Student: What surface does this 63-residue minibinder cover on its target, the competence protein TfoX from Hyphomicrobiales?

The target sequence is: MDHEHLRDLFAGMPRLSIRRMFGGVGLYSDGVVFALGAFDEIWIKVDAEVQPLFEQAGSRPFRYRGKNRDVQLPYWSLPDAALDDPDEALKWGRLGLAASLRAPKRASKAKRSRKSAPQPA

The starting binder is: MNEILEDLIYFLIMALEFAMEFYDSYYEDGDVNEDELEEDLYEFLIYLFQMKMEQLRREAEEQ

Structure prediction before any mutation:
């Protein structure tokens, strides 16, 4: 996935940054991940609140086939209509950002603790 | 610039985030056997590492 294409597509996201990870990239707005570029696809962070919108748009979930069961991760593909439409992509990106902000802030909380840095782990 | 260090840090941060998401999704799917969860999670982490190694191999070939 081309960084310049992703930057153009999601340019409307607040303080967009793109970083390499896992054979692809992570897409961040204000340091909060909202999407991934992997497997020649764009995957948006999803929670139960926004999942029906992705389903209605014909998106598909990212599933990992484990040895003992299949695991559906909380990322859904960017709807095809948005792949070359920055205004559409921005709408889905905002939904992903909101879902990410609603998620339990385990790593985020550890990084932004006021009292002290997280001890272990 | 500490590009290598930053790349490693972000890899580790996201691996942890994915591990936590995997853990949560595993419990959401139904009853959990801890031994099966540990096995599937370990394999998932290996998968993430393999994806990173393939990225690095691909980039080296493009040089």
């Amino acid at each position: 996935m081309d960084h310049e294409h992703l930057r153009d597509l999601f340019a409307g996201m607040p303080r967009l940054s793109i970083r390499r990870m896992f054979g692809g990239v992570g897409l961040y707005s204000d340091g909060v991940v909202f999407a991934l570029g992997a497997f020649d696809e764009i995957w948006i962070k999803v929670d139960a609140e926004v999942q029906p919108l992705f389903e209605q748009a014909g998106s598909r979930p990212f599933r990992y086939r484990g040895k003992n069961r299949d695991v559906q991760l909380p990322y859904w593909s960017l709807p095809d209509a948005a792949l070359d439409d920055p205004d559409e992509a921005l709408k889905w990106g905002r939904l992903g950002l909101a879902a990410s902000l609603r998620a339990p802030k385990r790593a985020s909380k550890a990084k932004r603790s006021r009292k002290s840095a997280p001890q272990p782990a | 610039m500490n590009e290598i260090l930053e790349d490693l840090i972000y890899f580790l941060i996201m691996a942890l985030e994915f591990a936590m998401e995997f853990y949560d999704s595993y419990y959401e799917d139904g009853d959990v056997n801890e031994d099966e969860l540990e096995e599937d999670l370990y394999e998932f982490l290996i998968y993430l590492f393999q994806m990173k190694m393939e990225q690095l191999r691909r980039e080296a070939e493009e040089q």

Tutor: It covers a set of strands and their neighboring loops. The target's Met21, Phe22, Leu36, Tyr64, Leu73 and Tyr75 offer hydrophobic surface to the binder's two helices. Alongside lie the target's polar loop from Gly66 to Arg69 and its positively charged Arg19, Arg20, Lys45 and Arg106. The structures and binding effects we discuss are plausible, but all are computed rather than measured.

Student: What happens in the first step, with F18Y and M20Y?

Tutor: Predicted affinity decreases. In the binder's first helix, Phe18 rests against the target's Phe22, Leu36 and Tyr75, while Met20 meets target Arg106. The variant cannot be placed reliably, so its contacts are unknown. A hydroxyl at 18 may be costly to bury, though either substitution could be responsible. The start remains our working design.

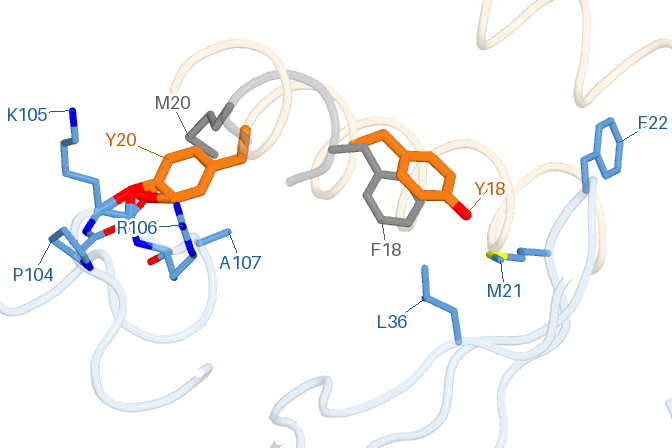
F18Y and M20Y are shown near target Phe22, Leu36 and Arg106, with old side chains gray, new ones orange and target residues blue. Each close-up shows one of several predicted models, with close polar atoms joined by dashes; the description keeps to bonds found in a majority of the models.

Student: How about F18V with D40L?

Tutor: This is expected to be a weaker binder, and its pose is uncertain. Valine has less reach than phenylalanine. In the second helix, binder Asp40 hydrogen bonds to target Lys67 and Asn68, which a leucine side chain cannot do. Either loss could matter.

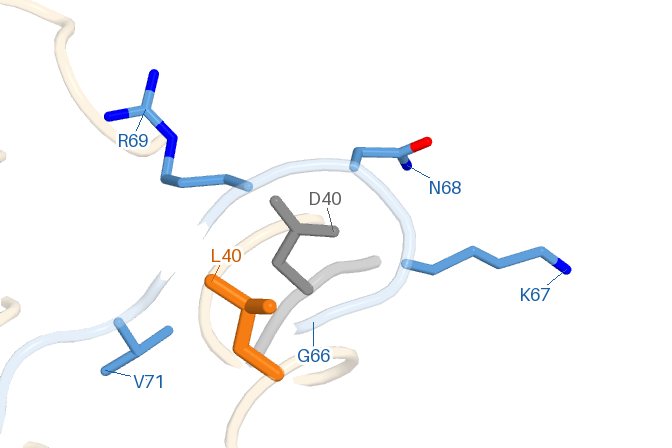
D40L is shown beside the target loop from Gly66 to Arg69.

Student: And E21R with E36Q?

Tutor: Predicted affinity decreases here too. Binder Glu21 forms a salt bridge with target Lys45 and a hydrogen bond with target Tyr75, while binder Glu36 bonds through its backbone to target Asn68. No dependable pose emerges, but putting a positive charge near that lysine is a likely cost.

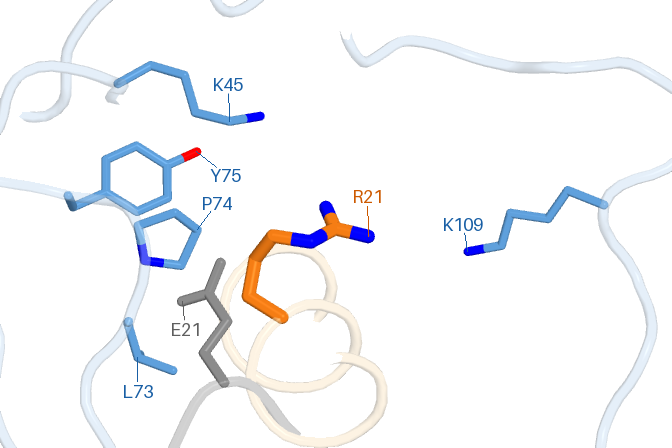
E21R appears with target Lys45, Pro74 and Tyr75.

Student: What do E36N and Y47F do?

Tutor: They give what is expected to be a weaker binder. Asparagine shortens the side chain beside target Asn68, and phenylalanine removes the hydroxyl from binder Tyr47, which lies against target Phe39 and Tyr64. Without a trustworthy new pose, the contacts leave the cause open.

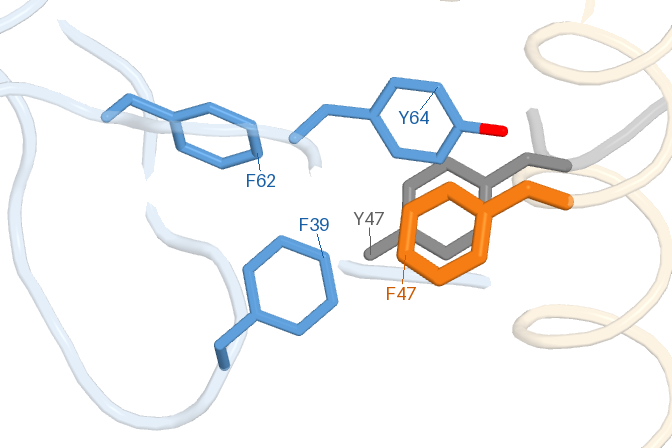
Y47F is drawn with target Phe39, Phe62 and Tyr64.

Student: What about E36D together with E43Q?

Tutor: Predicted affinity is about the same. Binder Asp36 still touches target Asn68 but loses the backbone hydrogen bond. Binder Gln43 only grazes target Tyr64, to which Glu43 bonds through its backbone. Those bonds seem dispensable, but the working design stays as it is.

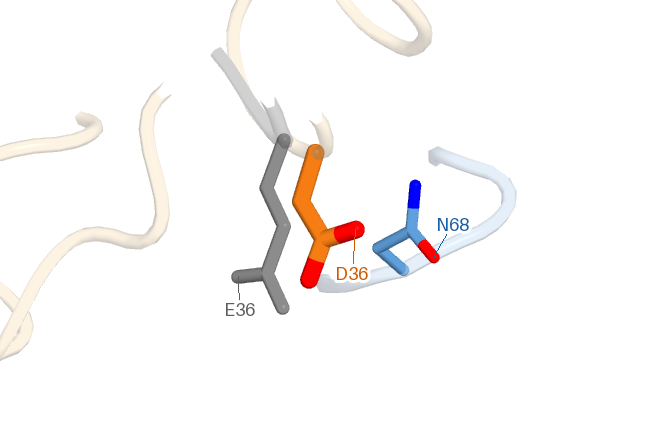
E36D is shown next to target Asn68.

Student: Where do M14T and K52Q lead?

Tutor: To little change in predicted affinity, although the pose shifts. Binder Thr14 keeps methionine's contacts with target Met21 and Phe22 but misses Val33. Binder Gln52 removes a positive charge near target Arg20 and hydrogen bonds to the target backbone at Arg20 and Phe22. Elsewhere, new hydrogen bonds appear, while some packing and the salt bridge to target Lys45 vanish. Gains and losses may cancel, and neither substitution is kept.

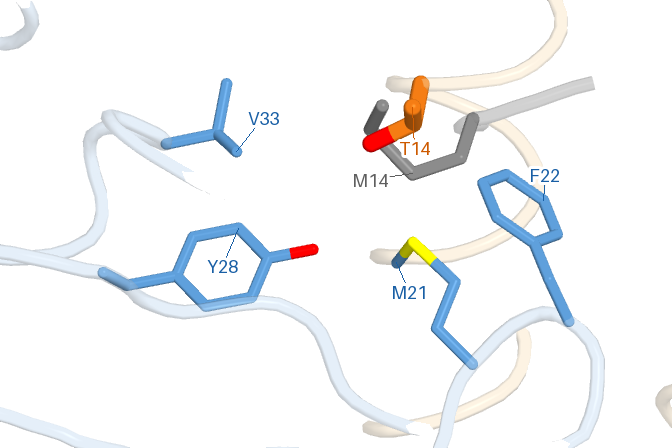
M14T appears among target Met21, Phe22, Tyr28 and Val33.

Student: What comes of F18L with M20F?

Tutor: Predicted affinity increases, and both enter the working design. Binder Leu18 holds on to target Phe22 and Tyr75 but gives up Leu36, which binder Met14 now reaches. Binder Phe20 lies against target Arg106, as methionine does. Leucine may let its neighbors settle better, and an aromatic face suits arginine's flat, charged end, but their contributions cannot be separated.

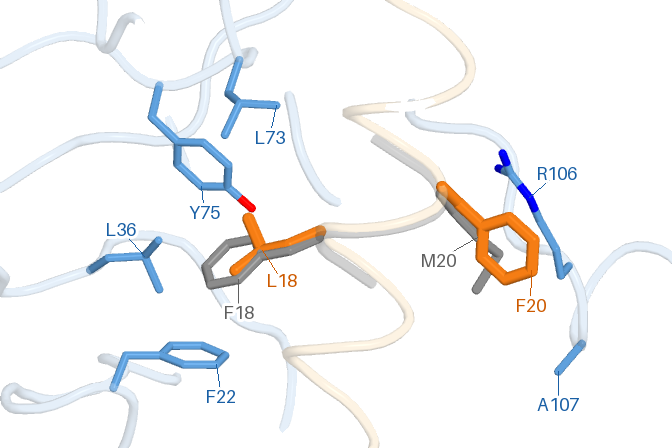
F18L and M20F are shown with target Phe22, Leu36, Tyr75 and Arg106.

Student: What does M14K do alone?

Tutor: It decreases predicted affinity. Binder Met14 now nestles among target Met21, Phe22, Val33 and Leu36. Lysine's placement is unresolved, but its charge is probably unwelcome in such an oily patch.

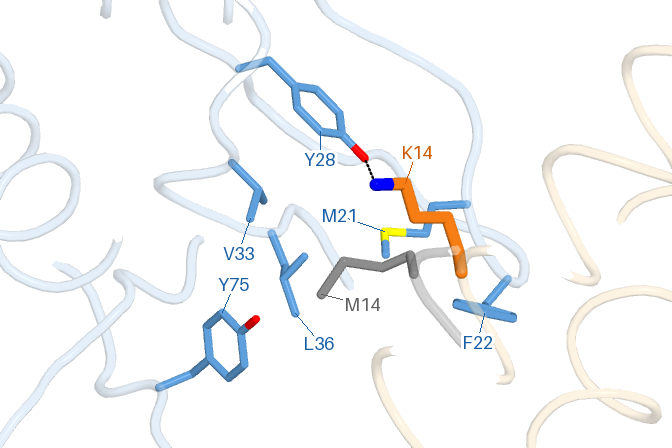
M14K is drawn with target Met21, Phe22, Val33 and Leu36.

Student: And M14W?

Tutor: That is also expected to be a weaker binder, with no reliable pose. Tryptophan is hydrophobic but bulky and rigid, so the same patch seems to select for shape as well as chemistry.

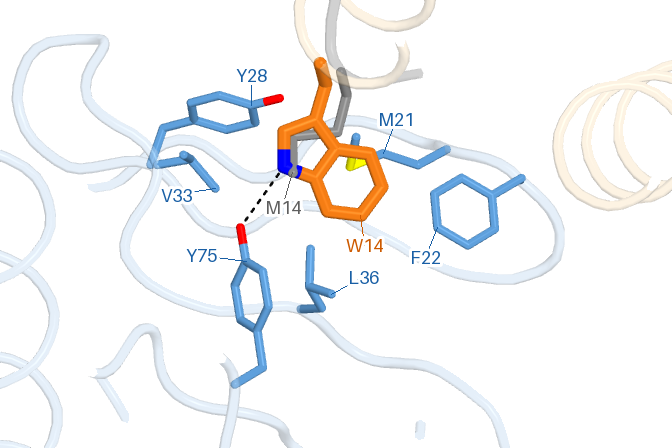
M14W is drawn with target Met21, Phe22, Val33 and Leu36.

Student: How does the step with E17D and F22Y fare?

Tutor: Predicted affinity decreases sharply. In the first helix, binder Glu17 pairs with target Lys105, and the binder's own Phe22 sits against target Tyr64, Val71 and Leu73. The new contacts are uncertain, but aspartate may fall short of the lysine, and tyrosine may bury a hydroxyl without a partner.

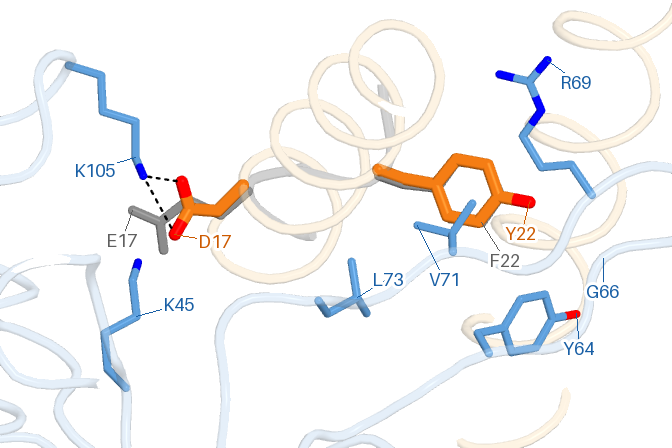
F22Y and E17D appear with target Tyr64, Val71, Leu73 and Lys105.

Student: What if E17Y comes with Y26E?

Tutor: A much weaker binder is expected, and no convincing pose is found. Tyrosine at 17 cannot keep the salt bridge to target Lys105. Binder Tyr26 leans on target Arg69 and Val71, and glutamate, although opposite in charge to arginine, may replace that ring poorly.

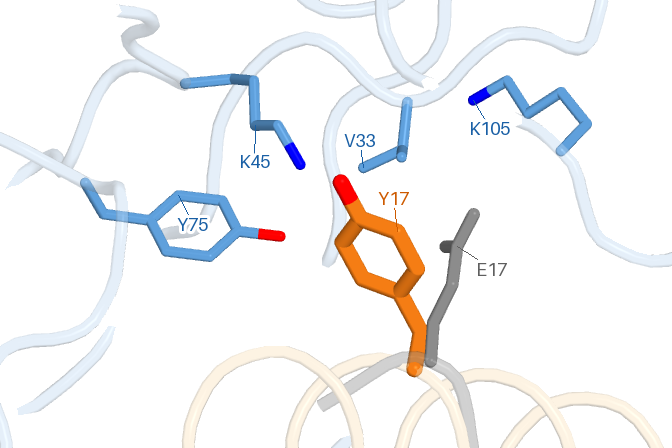
E17Y is laid onto the earlier design's pose, near target Lys45, Tyr75 and Lys105.

Student: What about F44M by itself?

Tutor: There is a large decrease in predicted affinity. Binder Phe44, in the second helix, presses against target Tyr64 and Leu73. The variant's contacts are unknown, but this lone substitution suggests that a flexible hydrophobic chain cannot stand in for the broad, rigid ring.

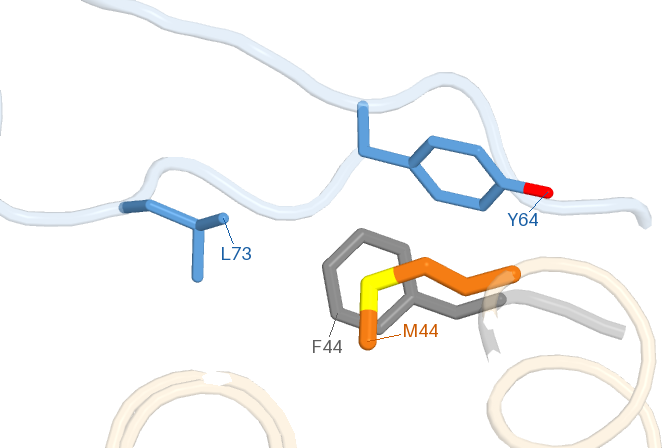
F44M is shown beside target Tyr64 and Leu73.

Student: And Y26D with R58Q?

Tutor: Predicted affinity decreases steeply, and the pose is unsettled. Binder Arg58 has no consistent target contact in the working design, so suspicion falls on losing the ring against target Arg69 and Val71. Both acidic substitutions at 26 fit that reading, though neither is tested alone.

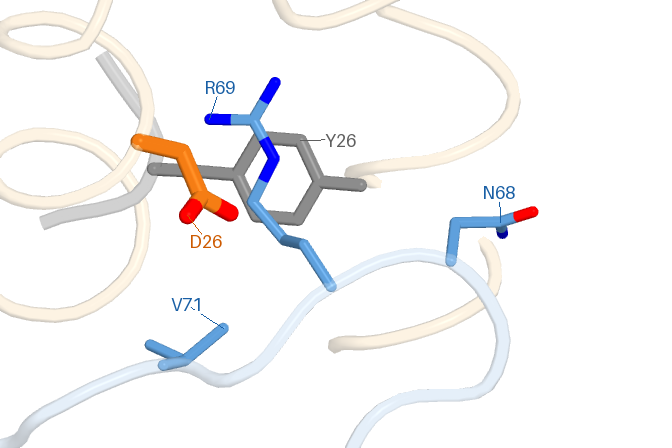
Y26D is overlaid on the earlier design's pose, with target Asn68, Arg69 and Val71.

Student: What follows from S25T and L48V?

Tutor: The variant is expected to be a weaker binder. Binder Ser25 hydrogen bonds to the backbone of target Gln72, and binder Leu48 touches target Phe22. Both replacements branch close to the backbone, which helices tend to disfavor. That could disturb either contact, though there is no firm pose to confirm it.

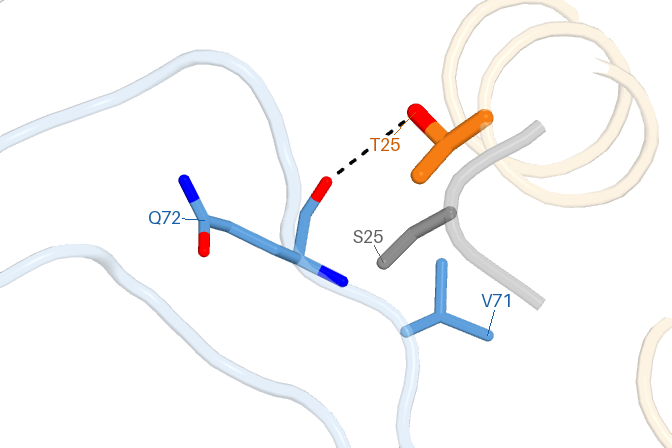
S25T appears beside target Val71 and Gln72.

Student: How about L18A and Q55I?

Tutor: Predicted affinity decreases greatly, leaving the placement in doubt. Alanine probably cannot reach target Phe22 and Tyr75 as leucine does. Isoleucine lacks the amide with which binder Gln55 bonds to the backbone of target Gly23 and Gly24. Lost packing and lost hydrogen bonding may both contribute.

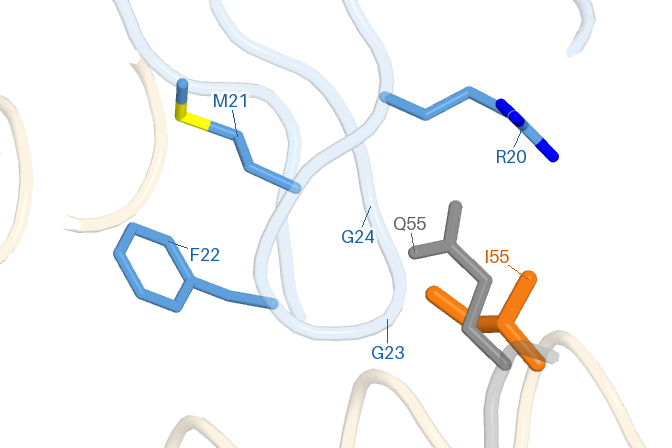
Q55I is superimposed on the earlier design's pose, beside target Arg20 through Gly24.

Student: What does Y47M do?

Tutor: It is expected to make a stronger binder, and it joins the working design. Binder Met47 keeps the contact with target Tyr64 and lets go of Phe39. Elsewhere, binder Asp7 gains a salt bridge to target Arg19, and binder Lys52 bonds to the backbone of target Arg20. The local contacts don't explain the gain; perhaps a slimmer side chain lets the helices seat better.

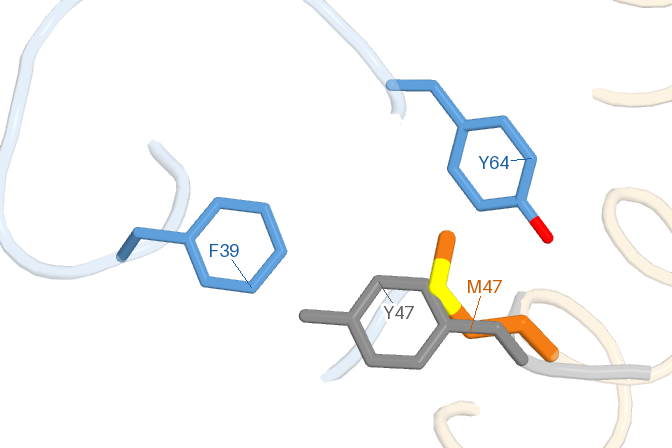
Y47M is shown with target Phe39 and Tyr64.

Student: And D29Q with K52Q?

Tutor: Predicted affinity increases greatly, and both are kept. Binder Asp29 only brushes target Arg69 and Asp70, whereas Gln29 hydrogen bonds to the backbone of target Asp70 and Gln72. At binder position 52, the bond to the target backbone moves from Arg20 to Phe22. Binder Gly30 gains a backbone bond to target Arg69, while binder Asp40 loses its bond to that residue and binder Glu59 its packing against target Arg20.

Neutral amides may help by bonding to the backbone without placing like charges near target Asp70 and Arg20. Since K52Q also appears in the neutral step with M14T, and never alone, neither glutamine can take sole credit.

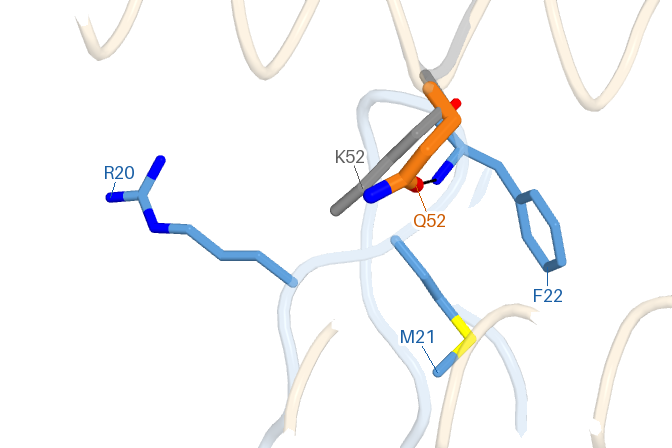
K52Q is drawn with target Arg20, Met21 and Phe22.

Student: Which design comes out best overall?

Tutor: The one carrying F18L, M20F, D29Q, Y47M and K52Q, which is expected to be a much stronger binder than the start.

Its sequence is: MNEILEDLIYFLIMALELAFEFYDSYYEQGDVNEDELEEDLYEFLIMLFQMQMEQLRREAEEQ

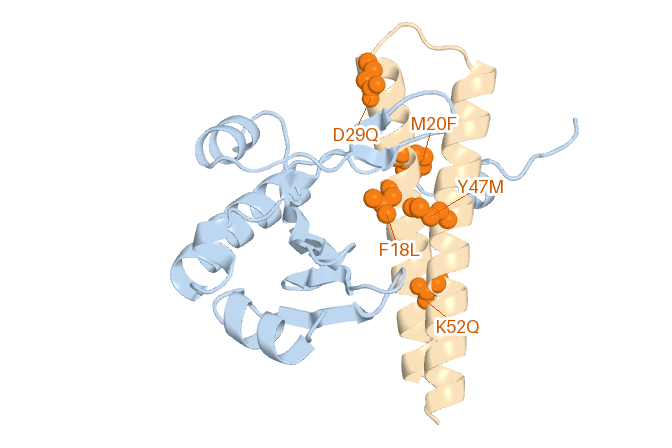
The whole final complex shows the target in pale blue and the binder in pale orange, with side chains that differ from the start as orange spheres.

Student: So what does this target want from a binder?

Tutor: The predictions favor a closely fitted hydrophobic center. Binder Met14 and Leu18 cover target Phe22, helped by binder Phe11, Leu48 and Met51. Across target Tyr64, Val71 and Leu73, they favor rings at binder positions 22, 26 and 44, but flexible methionine at 47. The evidence is cleanest at 14, 44 and 47, each changed alone.

Around that center, the favored design sets acidic side chains against the target's positive charges, notably binder Glu17 and Glu21 against target Lys45, and lays binder Phe20 against target Arg106. Binder Ser25, Gln29, Asp40, Gln52 and Gln55 supply hydrogen bonds to the target backbone.

The predictions argue against lysine or tryptophan at binder position 14 and methionine at 44. More tentatively, since those substitutions come in pairs, they disfavor very small side chains at 18, added hydroxyls at 18 or 22, a positive charge at 21, acids at 26, and hydrophobic replacements at 40 or 55.